# Side-chain mutations in a minibinder against a HEAT repeat protein

The site on this HEAT repeat domain-containing protein from Micromonosporaceae mixes aromatic and aliphatic side chains with amides and an arginine. A binder must therefore cover nonpolar surface without leaving the neighbouring polar groups buried and unpaired. All structures and binding effects described here were computed, and none is an experimental finding.

Target sequence: MSTDPPWSIGSWLDVVERPEIVDEVLDREDQYAGVALLALVLNHEDPDVVLPRVKRAMTSRDSQTRANALQSLGHHARLHGFVDTEAIGRLHQALRDRTVLGGFEIRGYAATAASDVGMFVRRGALPRWFRRRFAGPRRPPQG

Starting 63-residue minibinder: MEELRERFRKKIREEGIKTSIAAAAMLEDMLEAGEDLGDYSPPQLFSILMDVWMEEREAAAAQ

Computed backbone of the complex, before any changes:
């Protein structure tokens, strides 16, 4: 069931000032919880504020929220060059998630996120299994 | 999908979108105008747009 407050540009700015909004929308399983997370990830500078919420959303019961969380992890890696070991572990699990809902696959989102992490996070911070699969080569433009 | 991504890419460049907030506002305007953006839900559209915006942000930084 969707919750009633519509998502808007005003809500986007509110999340930056009050990251707890992401917690609230995750708690009530709002259909826009993943969008709220994206707003936080793209606009908040503090990984200690951002990463716990990304990791929580990566294990959401809602597949749209999980997809947005995986996308958010990739964005965080691109913006900050850092993720933590727990996030990589959750990413590993998502790479095996065959859920297909609404025309997307969770493991597809996970692969894209893993590619971003491999490209932007320092090699020494990545486990060997990850480096063998995702890190290393120069990435040509898609398309 | 590629057609939608290219459409977003062109609008970001033409309108000089510099922030994710401005990109989000652009999409809200497109939805209000009734633009045909395919069979995607709003969360999917925001997801696609933000992928494109991140690519454009990095392309601009590399210039």
């Amino acid at each position: 069931m969707s919750t009633d407050p519509p998502w808007s540009i005003g809500s986007w700015l509110d999340v930056v000032e009050r990251p707890e909004i992401v917690d609230e929308v995750l708690d009530r399983e709002d259909q826009y919880a993943g969008v709220a997370l994206l707003a936080l990830v793209l606009n908040h500078e503090d990984p200690d504020v951002v990463l716990p919420r990304v990791k929580r959303a990566m294990t959401s019961r809602d597949s749209q929220t999980r997809a947005n969380a995986l996308q958010s992890l990739g964005h965080h890696a691109r913006l900050h060059g850092f993720v933590d070991t727990e996030a990589i572990g959750r990413l590993h699990q998502a790479l095996r998630d065959r859920t297909v809902l609404g025309g997307f696959e969770i493991r597809g989102y996970a692969a894209t996120a893993a590619s971003d992490v491999g490209m932007f996070v320092r090699r020494g911070a990545l486990p060997r299994w990850f480096r063998r699969r995702f890190a290393g080569p120069r990435r040509p433009p898609q398309g | 999908m590629e057609e939608l991504r290219e459409r977003f890419r062109k609008k970001i460049r033409e309108e000089g979108i510099k922030t994710s907030i401005a990109a989000a506002a652009m999409l809200e305007d497109m939805l209000e105008a009734g633009e045909d953006l395919g069979d995607y839900s709003p969360p999917q559209l925001f997801s696609i747009l933000m992928d494109v915006w991140m690519e454009e942000r990095e392309a601009a930084a590399a210039q």

In the starting model, binder helix 2 lay against target Ile9, Trp12, Leu13 and Leu42, while helix 3 ran from target Tyr32 past Gln71 to Arg78. Each variant was built on and compared with the reference, the best design at that point.

## Ala24Val

Ala24Val, in helix 2, scored below the starting design and was dropped. Both side chains touched target Trp12, but with valine, binder Ser20 lost its packing against target Leu42, and binder Phe46 lost Trp12. The branched side chain may have held the surfaces apart.

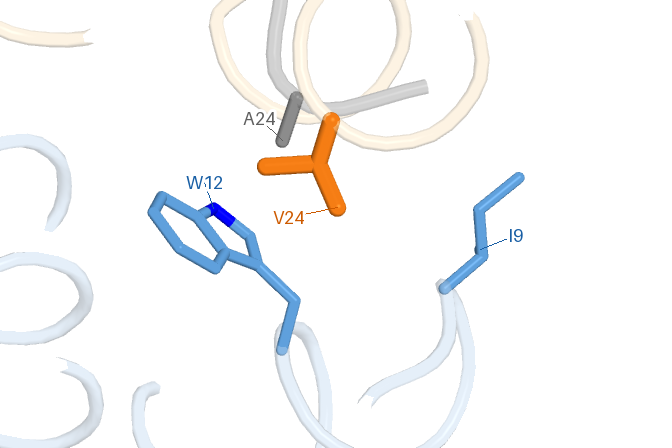
Ala24Val near target Ile9 and Trp12, with the old side chain gray, the new one orange and target residues blue. Dashes in these pictures mark polar contacts in a single prediction; the description keeps to bonds found in a majority of the models.

## Gln44Leu

Gln44Leu, in helix 3, left predicted binding essentially unchanged and was not kept. Glutamine grazed target Gln64 and Gly102, and leucine grazed Gln64 and Tyr109. Added hydrophobicity apparently offered little at so peripheral a position.

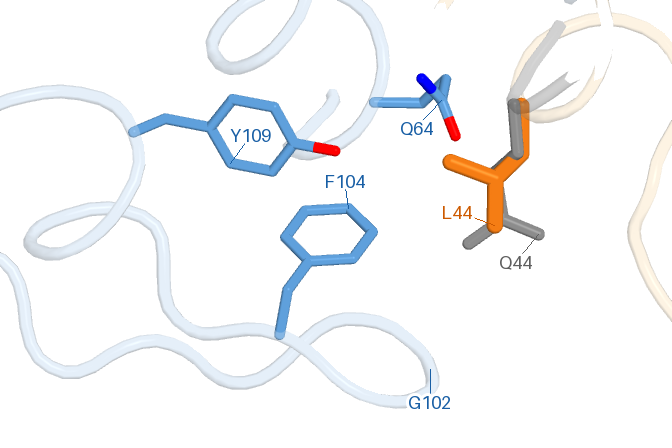
Gln44Leu with target Gln64, Gly102, Phe104 and Tyr109.

## Met50Ile

Met50Ile, in helix 3, was predicted to weaken binding, so methionine stayed. Isoleucine still met target Trp12 and Leu42, but contacts were lost between binder Ala25 and target Ile9, and between binder Met54 and target Arg78. A flexible, unbranched chain probably fitted this nonpolar patch more easily.

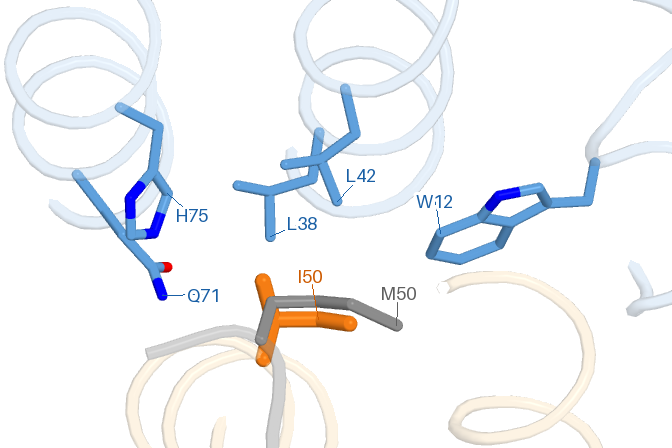
Met50Ile with target Trp12, Leu38, Leu42, Gln71 and His75.

## Ser20Ile, Phe46Trp, Asp51His and Glu58Trp

The variant combining Ser20Ile, Phe46Trp, Asp51His and Glu58Trp was far inferior by the score and was discarded. It could not be placed reliably on the target. In the reference, binder Ser20 and Asp51 hydrogen-bonded to target Asn43 and Gln71, respectively, and binder Glu58 formed a salt bridge with target Arg78. Replacing these polar groups while enlarging Phe46 may have been too disruptive.

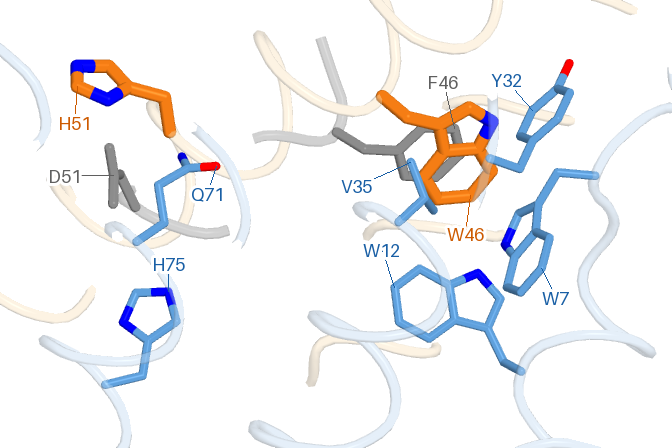
Phe46Trp and Asp51His with target Trp12, Val35, Gln71 and His75.

## Phe46His

Phe46His, in helix 3, was predicted to strengthen binding and became the reference. Histidine rested against target Trp12 and Val35, just as phenylalanine had. The smaller, more polar ring may have suited the space, but the contacts did not explain the gain.

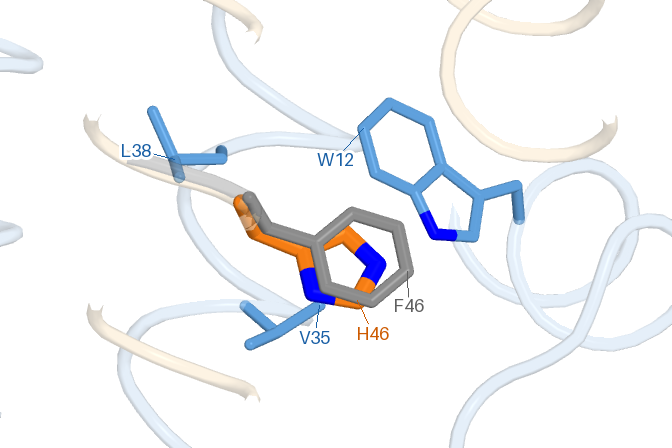
Phe46His with target Trp12, Val35 and Leu38.

## Ile21Thr, Pro43Gly, Ser47Ile and Asp51Thr

Together, Ile21Thr, Pro43Gly, Ser47Ile and Asp51Thr scored far below the reference and were rejected. No dependable binding geometry emerged. The mutations reduced nonpolar bulk beside target Ile9 and Trp12, removed a rigid ring beside Val35 and replaced two side chains that hydrogen-bonded to Gln71. Their separate effects were unknown.

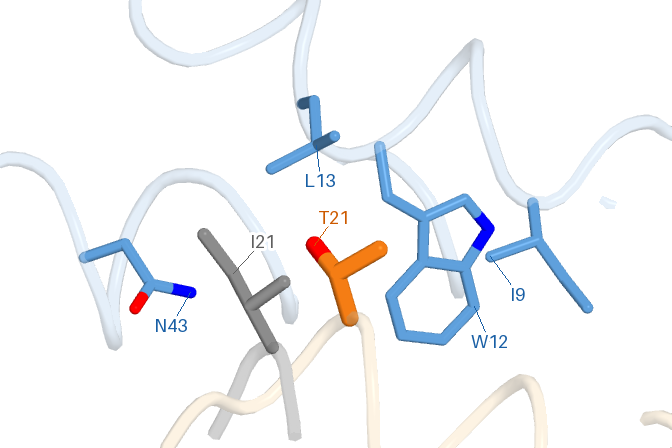
Ile21Thr with target Ile9, Trp12, Leu13 and Asn43.

## Ser47Tyr

The Ser47Tyr variant, altered in helix 3, was expected to be a much stronger binder and became the reference. Serine had hydrogen-bonded to target Gln71 through both side chain and backbone. Tyrosine kept the backbone bond and laid its ring against target Ala67, Gln71 and Tyr109. Binder Pro43 gained a backbone hydrogen bond to target Asn68, while binder Asp51 lost its bond to Gln71. The added packing appeared to outweigh the lost polar contacts.

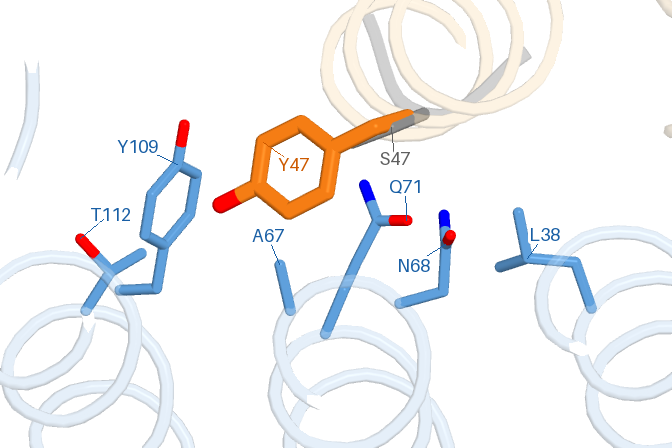
Ser47Tyr with target Ala67, Asn68, Gln71 and Tyr109.

## Ile21Met, Ala24Ile, Pro42Phe and Tyr47Asn

Combining Ile21Met, Ala24Ile, Pro42Phe and Tyr47Asn was predicted to weaken binding greatly, and the reference stood. The binder's placement was uncertain. Crowding at target Trp12 and loss of the ring against target Tyr109 were plausible causes, but neither was isolated.

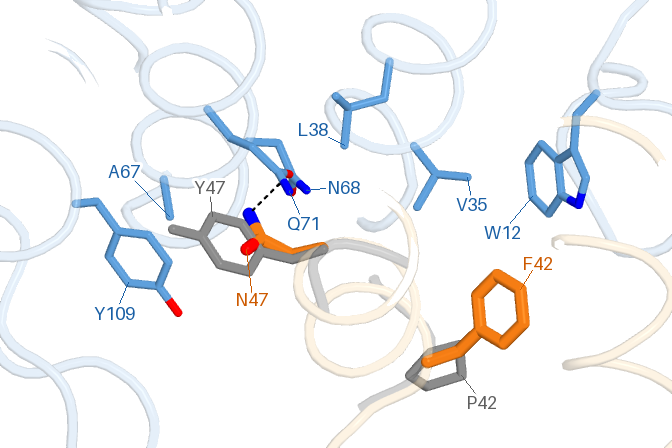
Tyr47Asn and Pro42Phe with target Trp12, Val35, Gln71 and Tyr109.

## Ser20Asn, Tyr47Phe, Met50Glu and Arg57Tyr

The variant carrying Ser20Asn, Tyr47Phe, Met50Glu and Arg57Tyr scored far below the reference and was set aside. Binder Asn20 and Phe47 preserved their predecessors' contacts, while Tyr57 lost arginine's glancing contact with target Leu79. Binder Glu50 left target Trp12 and lay against Leu38, Leu42, Gln71 and His75. A carboxylate among leucines is costly to desolvate, making it a likely but unproven contributor. Packing against target Val35, Arg78 and Leu79 also diminished.

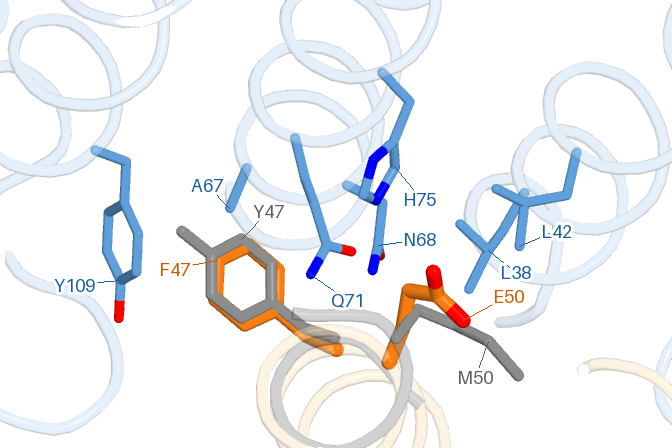
Tyr47Phe and Met50Glu with target Leu38, Leu42, Gln71, His75 and Tyr109.

## Tyr47Thr

Tyr47Thr was inferior by the score, and tyrosine was retained. Threonine kept the backbone bond to target Gln71 and still touched Tyr109, but traded packing on Ala67 and Gln71 for hydrogen bonds to Gln64 and Asn68. Binder Asp51 gained bonds to target Gln71 and His75, while binder Pro43 lost target Val35 and Asn68. The new hydrogen bonds apparently could not replace the larger side chain's coverage.

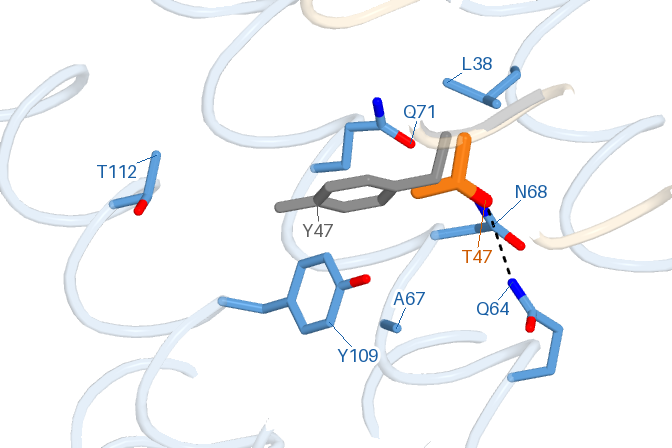
Tyr47Thr with target Gln64, Ala67, Asn68, Gln71 and Tyr109.

## Pro43Tyr

The Pro43Tyr variant was expected to be a much weaker binder and was discarded. Near the start of helix 3, proline had nestled against target Tyr32, Val35 and Gln64. Tyrosine kept these partners and added Gln31, but lost the backbone bond to Asn68, and binder Pro42 lost target Tyr32. Proline's compact, rigid ring may have helped seat this end of the helix.

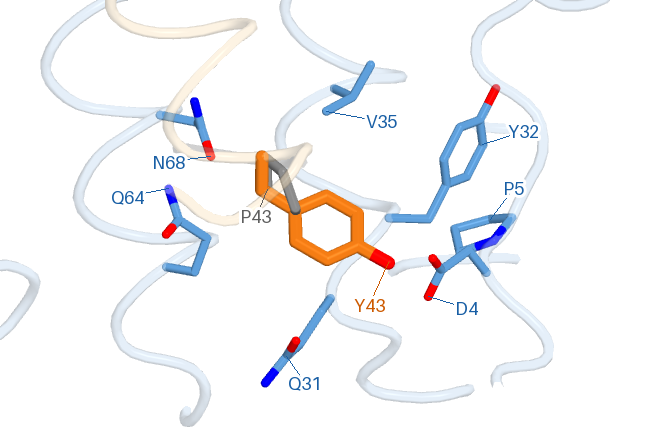
Pro43Tyr with target Gln31, Tyr32, Val35, Gln64 and Asn68.

## Ser41Tyr, Pro43Met, Met50Asn and Met54Tyr

Ser41Tyr, Pro43Met, Met50Asn and Met54Tyr jointly scored far below the reference and were not adopted. The modelled complex was unreliable. Besides enlarging a loop residue and removing the proline, the mutations put an amide where methionine had met target Trp12 and Leu42, and a bulky ring where methionine had met His75, Arg78 and Leu79. No single cause could be assigned.

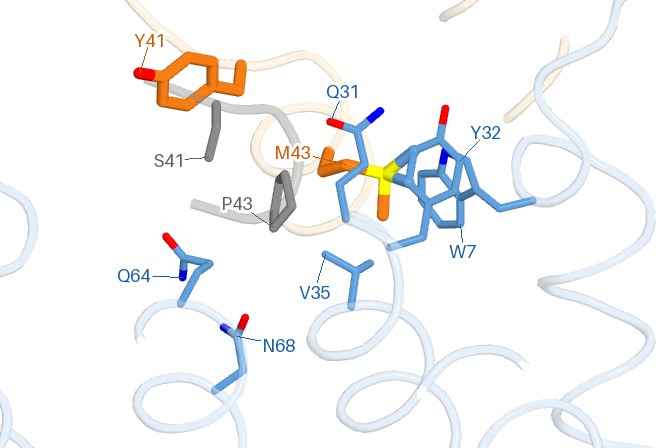
Pro43Met and Ser41Tyr with target Tyr32, Val35, Gln64 and Asn68.

## Ala24Leu, Glu28Met, Pro43Phe and Tyr47Thr

The combination of Ala24Leu, Glu28Met, Pro43Phe and Tyr47Thr was far inferior by the score and was dropped. It gave no trustworthy interface to inspect. The result was consistent with the earlier single mutations at binder positions 24, 43 and 47.

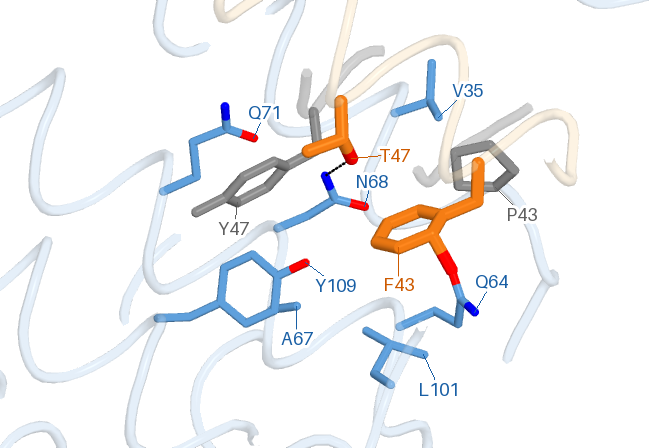
Pro43Phe and Tyr47Thr with target Val35, Gln64, Asn68, Gln71 and Tyr109.

## Ile21Arg, Pro43Asn, Gln44Thr and Tyr47His

Introducing Ile21Arg, Pro43Asn, Gln44Thr and Tyr47His was predicted to weaken binding sharply, so the reference remained. Binder Arg21 kept target Ile9 and Leu13 but lost Trp12 and Asn43. Binder Asn43 exchanged the bond to target Asn68 for one to the Gln31 backbone, and binder Thr44 lost glutamine's bond to target Tyr109. Binder His47 gained a bond to target Gln71 but lost Ala67. Collectively, the new polar contacts seemed a poor substitute for those lost.

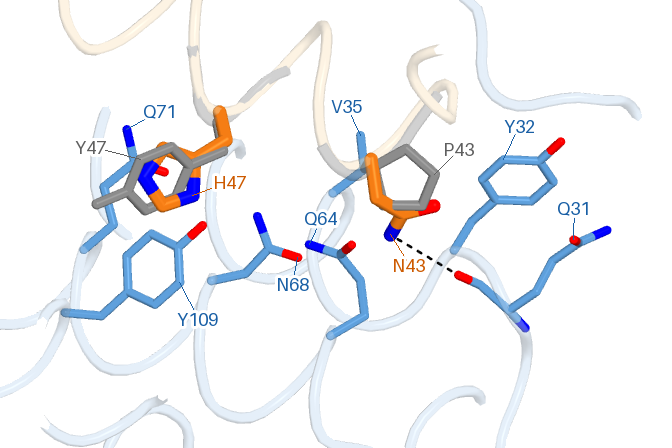
Tyr47His and Pro43Asn with target Gln31, Tyr32, Gln71 and Tyr109.

## Lys10Arg

Lys10Arg, in helix 1, scored about level with the reference and was not kept. Neither residue made lasting contact with the target, and the positive charge was conserved.

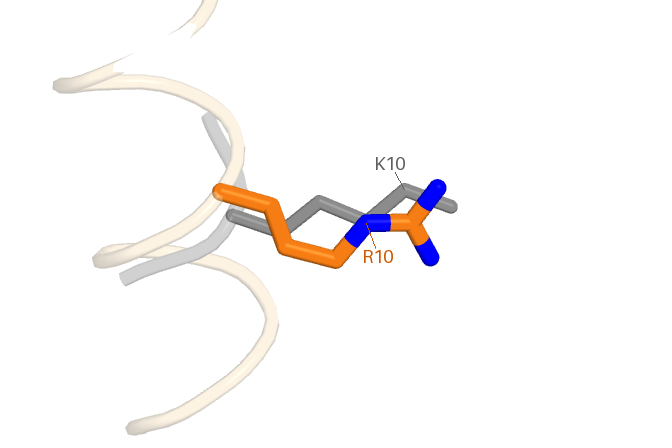
Lys10Arg, with no target residue near enough to be drawn.

## Lys10Arg, Glu28Ser, Asp29Glu and Pro42Ile

The variant with Lys10Arg, Glu28Ser, Asp29Glu and Pro42Ile was superior by the score, and all four mutations entered the reference. Binder positions 10 and 29 stayed clear of the target, and position 28 only brushed target Trp7 before and after. At the start of helix 3, Ile42 kept proline's contact with target Tyr32 and also reached Trp7. This packing against two aromatic loop residues was a plausible explanation, although Pro42Ile was never tested alone.

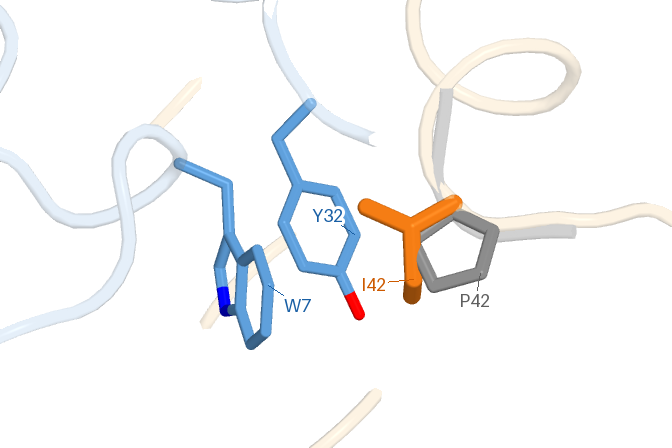
Pro42Ile with target Trp7 and Tyr32.

## Arg10Glu, Ile42Val, Tyr47Ser and Glu58Asp

With Arg10Glu, Ile42Val, Tyr47Ser and Glu58Asp, the design was expected to be a far weaker binder and was rejected. Binder Val42 no longer reached target Trp7, and binder Ser47 gave up packing on target Gln71 and Tyr109, although hydrogen bonds to Gln71 returned. Binder Asp58 kept the salt bridge to target Arg78 but no longer packed against it. Position 10 remained out of contact. Shortening three interface side chains probably left too much surface uncovered.

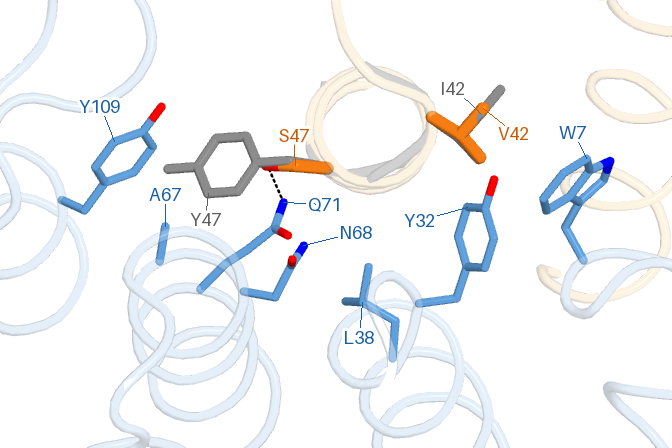
Tyr47Ser and Ile42Val with target Trp7, Tyr32, Gln71 and Tyr109.

## Tyr47Leu

Tyr47Leu was comparable to the reference by the score, and tyrosine stayed. Leucine preserved the backbone bond to target Gln71 and the packing on Gln71 and Tyr109, and also touched Ala67 and Asn68. Binder Ser41 and Gln44 gained hydrogen bonds to target Gln64 and Tyr109, respectively. The position thus appeared to need nonpolar bulk, though not necessarily an aromatic ring.

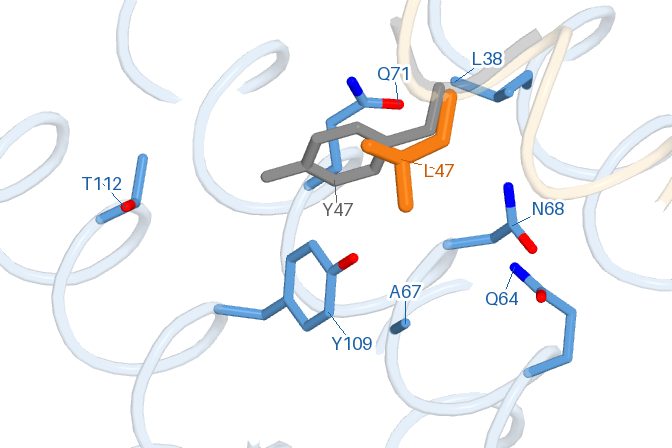
Tyr47Leu with target Ala67, Asn68, Gln71 and Tyr109.

## Ala24Tyr

Ala24Tyr scored far below the reference and was discarded. Tyrosine kept alanine's contact with target Trp12, added packing on Val35 and Ala39, and hydrogen-bonded to the backbone of both. These contacts did not account for the decline. As with valine, the larger side chain may have strained a close fit.

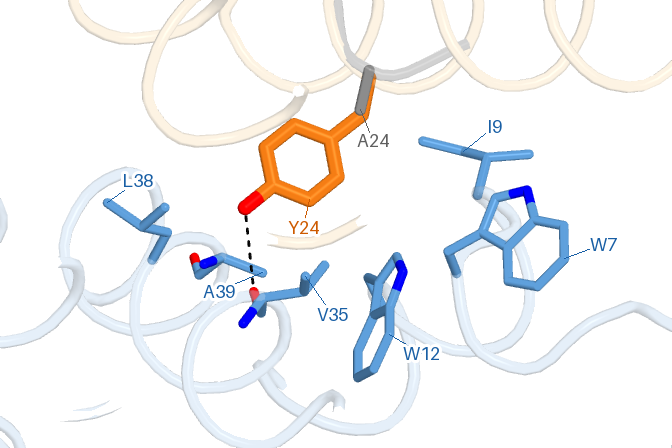
Ala24Tyr with target Trp12, Val35, Leu38 and Ala39.

## The final design

The best design carried Lys10Arg, Glu28Ser, Asp29Glu, Pro42Ile, Phe46His and Ser47Tyr. It scored far above the starting design, and its interface was predicted with confidence.

Final sequence: MEELRERFRRKIREEGIKTSIAAAAMLSEMLEAGEDLGDYSIPQLHYILMDVWMEEREAAAAQ

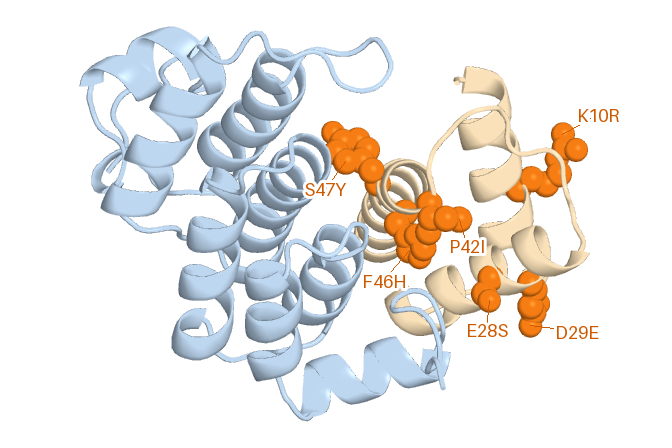
The final complex, with the target pale blue, the binder pale orange and side chains that differ from the start as orange spheres.

## What the target wants from a binder

On binder helix 3, the predictions favored tyrosine or leucine at position 47, covering target Gln71 and Tyr109. They preferred proline at 43 against target Tyr32 and Val35, histidine at 46 beside Val35 and Trp7, and flexible methionine at 50 against Trp12 and Leu42. On helix 2, they favored a small alanine at 24, next to target Trp12.

Other preferences rested on combined mutations and were less certain. These were isoleucine at 21 against target Ile9, Trp12 and Leu13, isoleucine at 42 against Trp7 and Tyr32, and methionine at 54 against His75, Arg78 and Leu79. Binder Ser20 and Glu58 supplied polar partners for target Asn43 and Arg78.

The predictions argued against enlarging position 24, putting a bulky aromatic at 43, introducing branching or possibly charge at 50, and trading the packing at 47 for a small hydrogen-bonding side chain.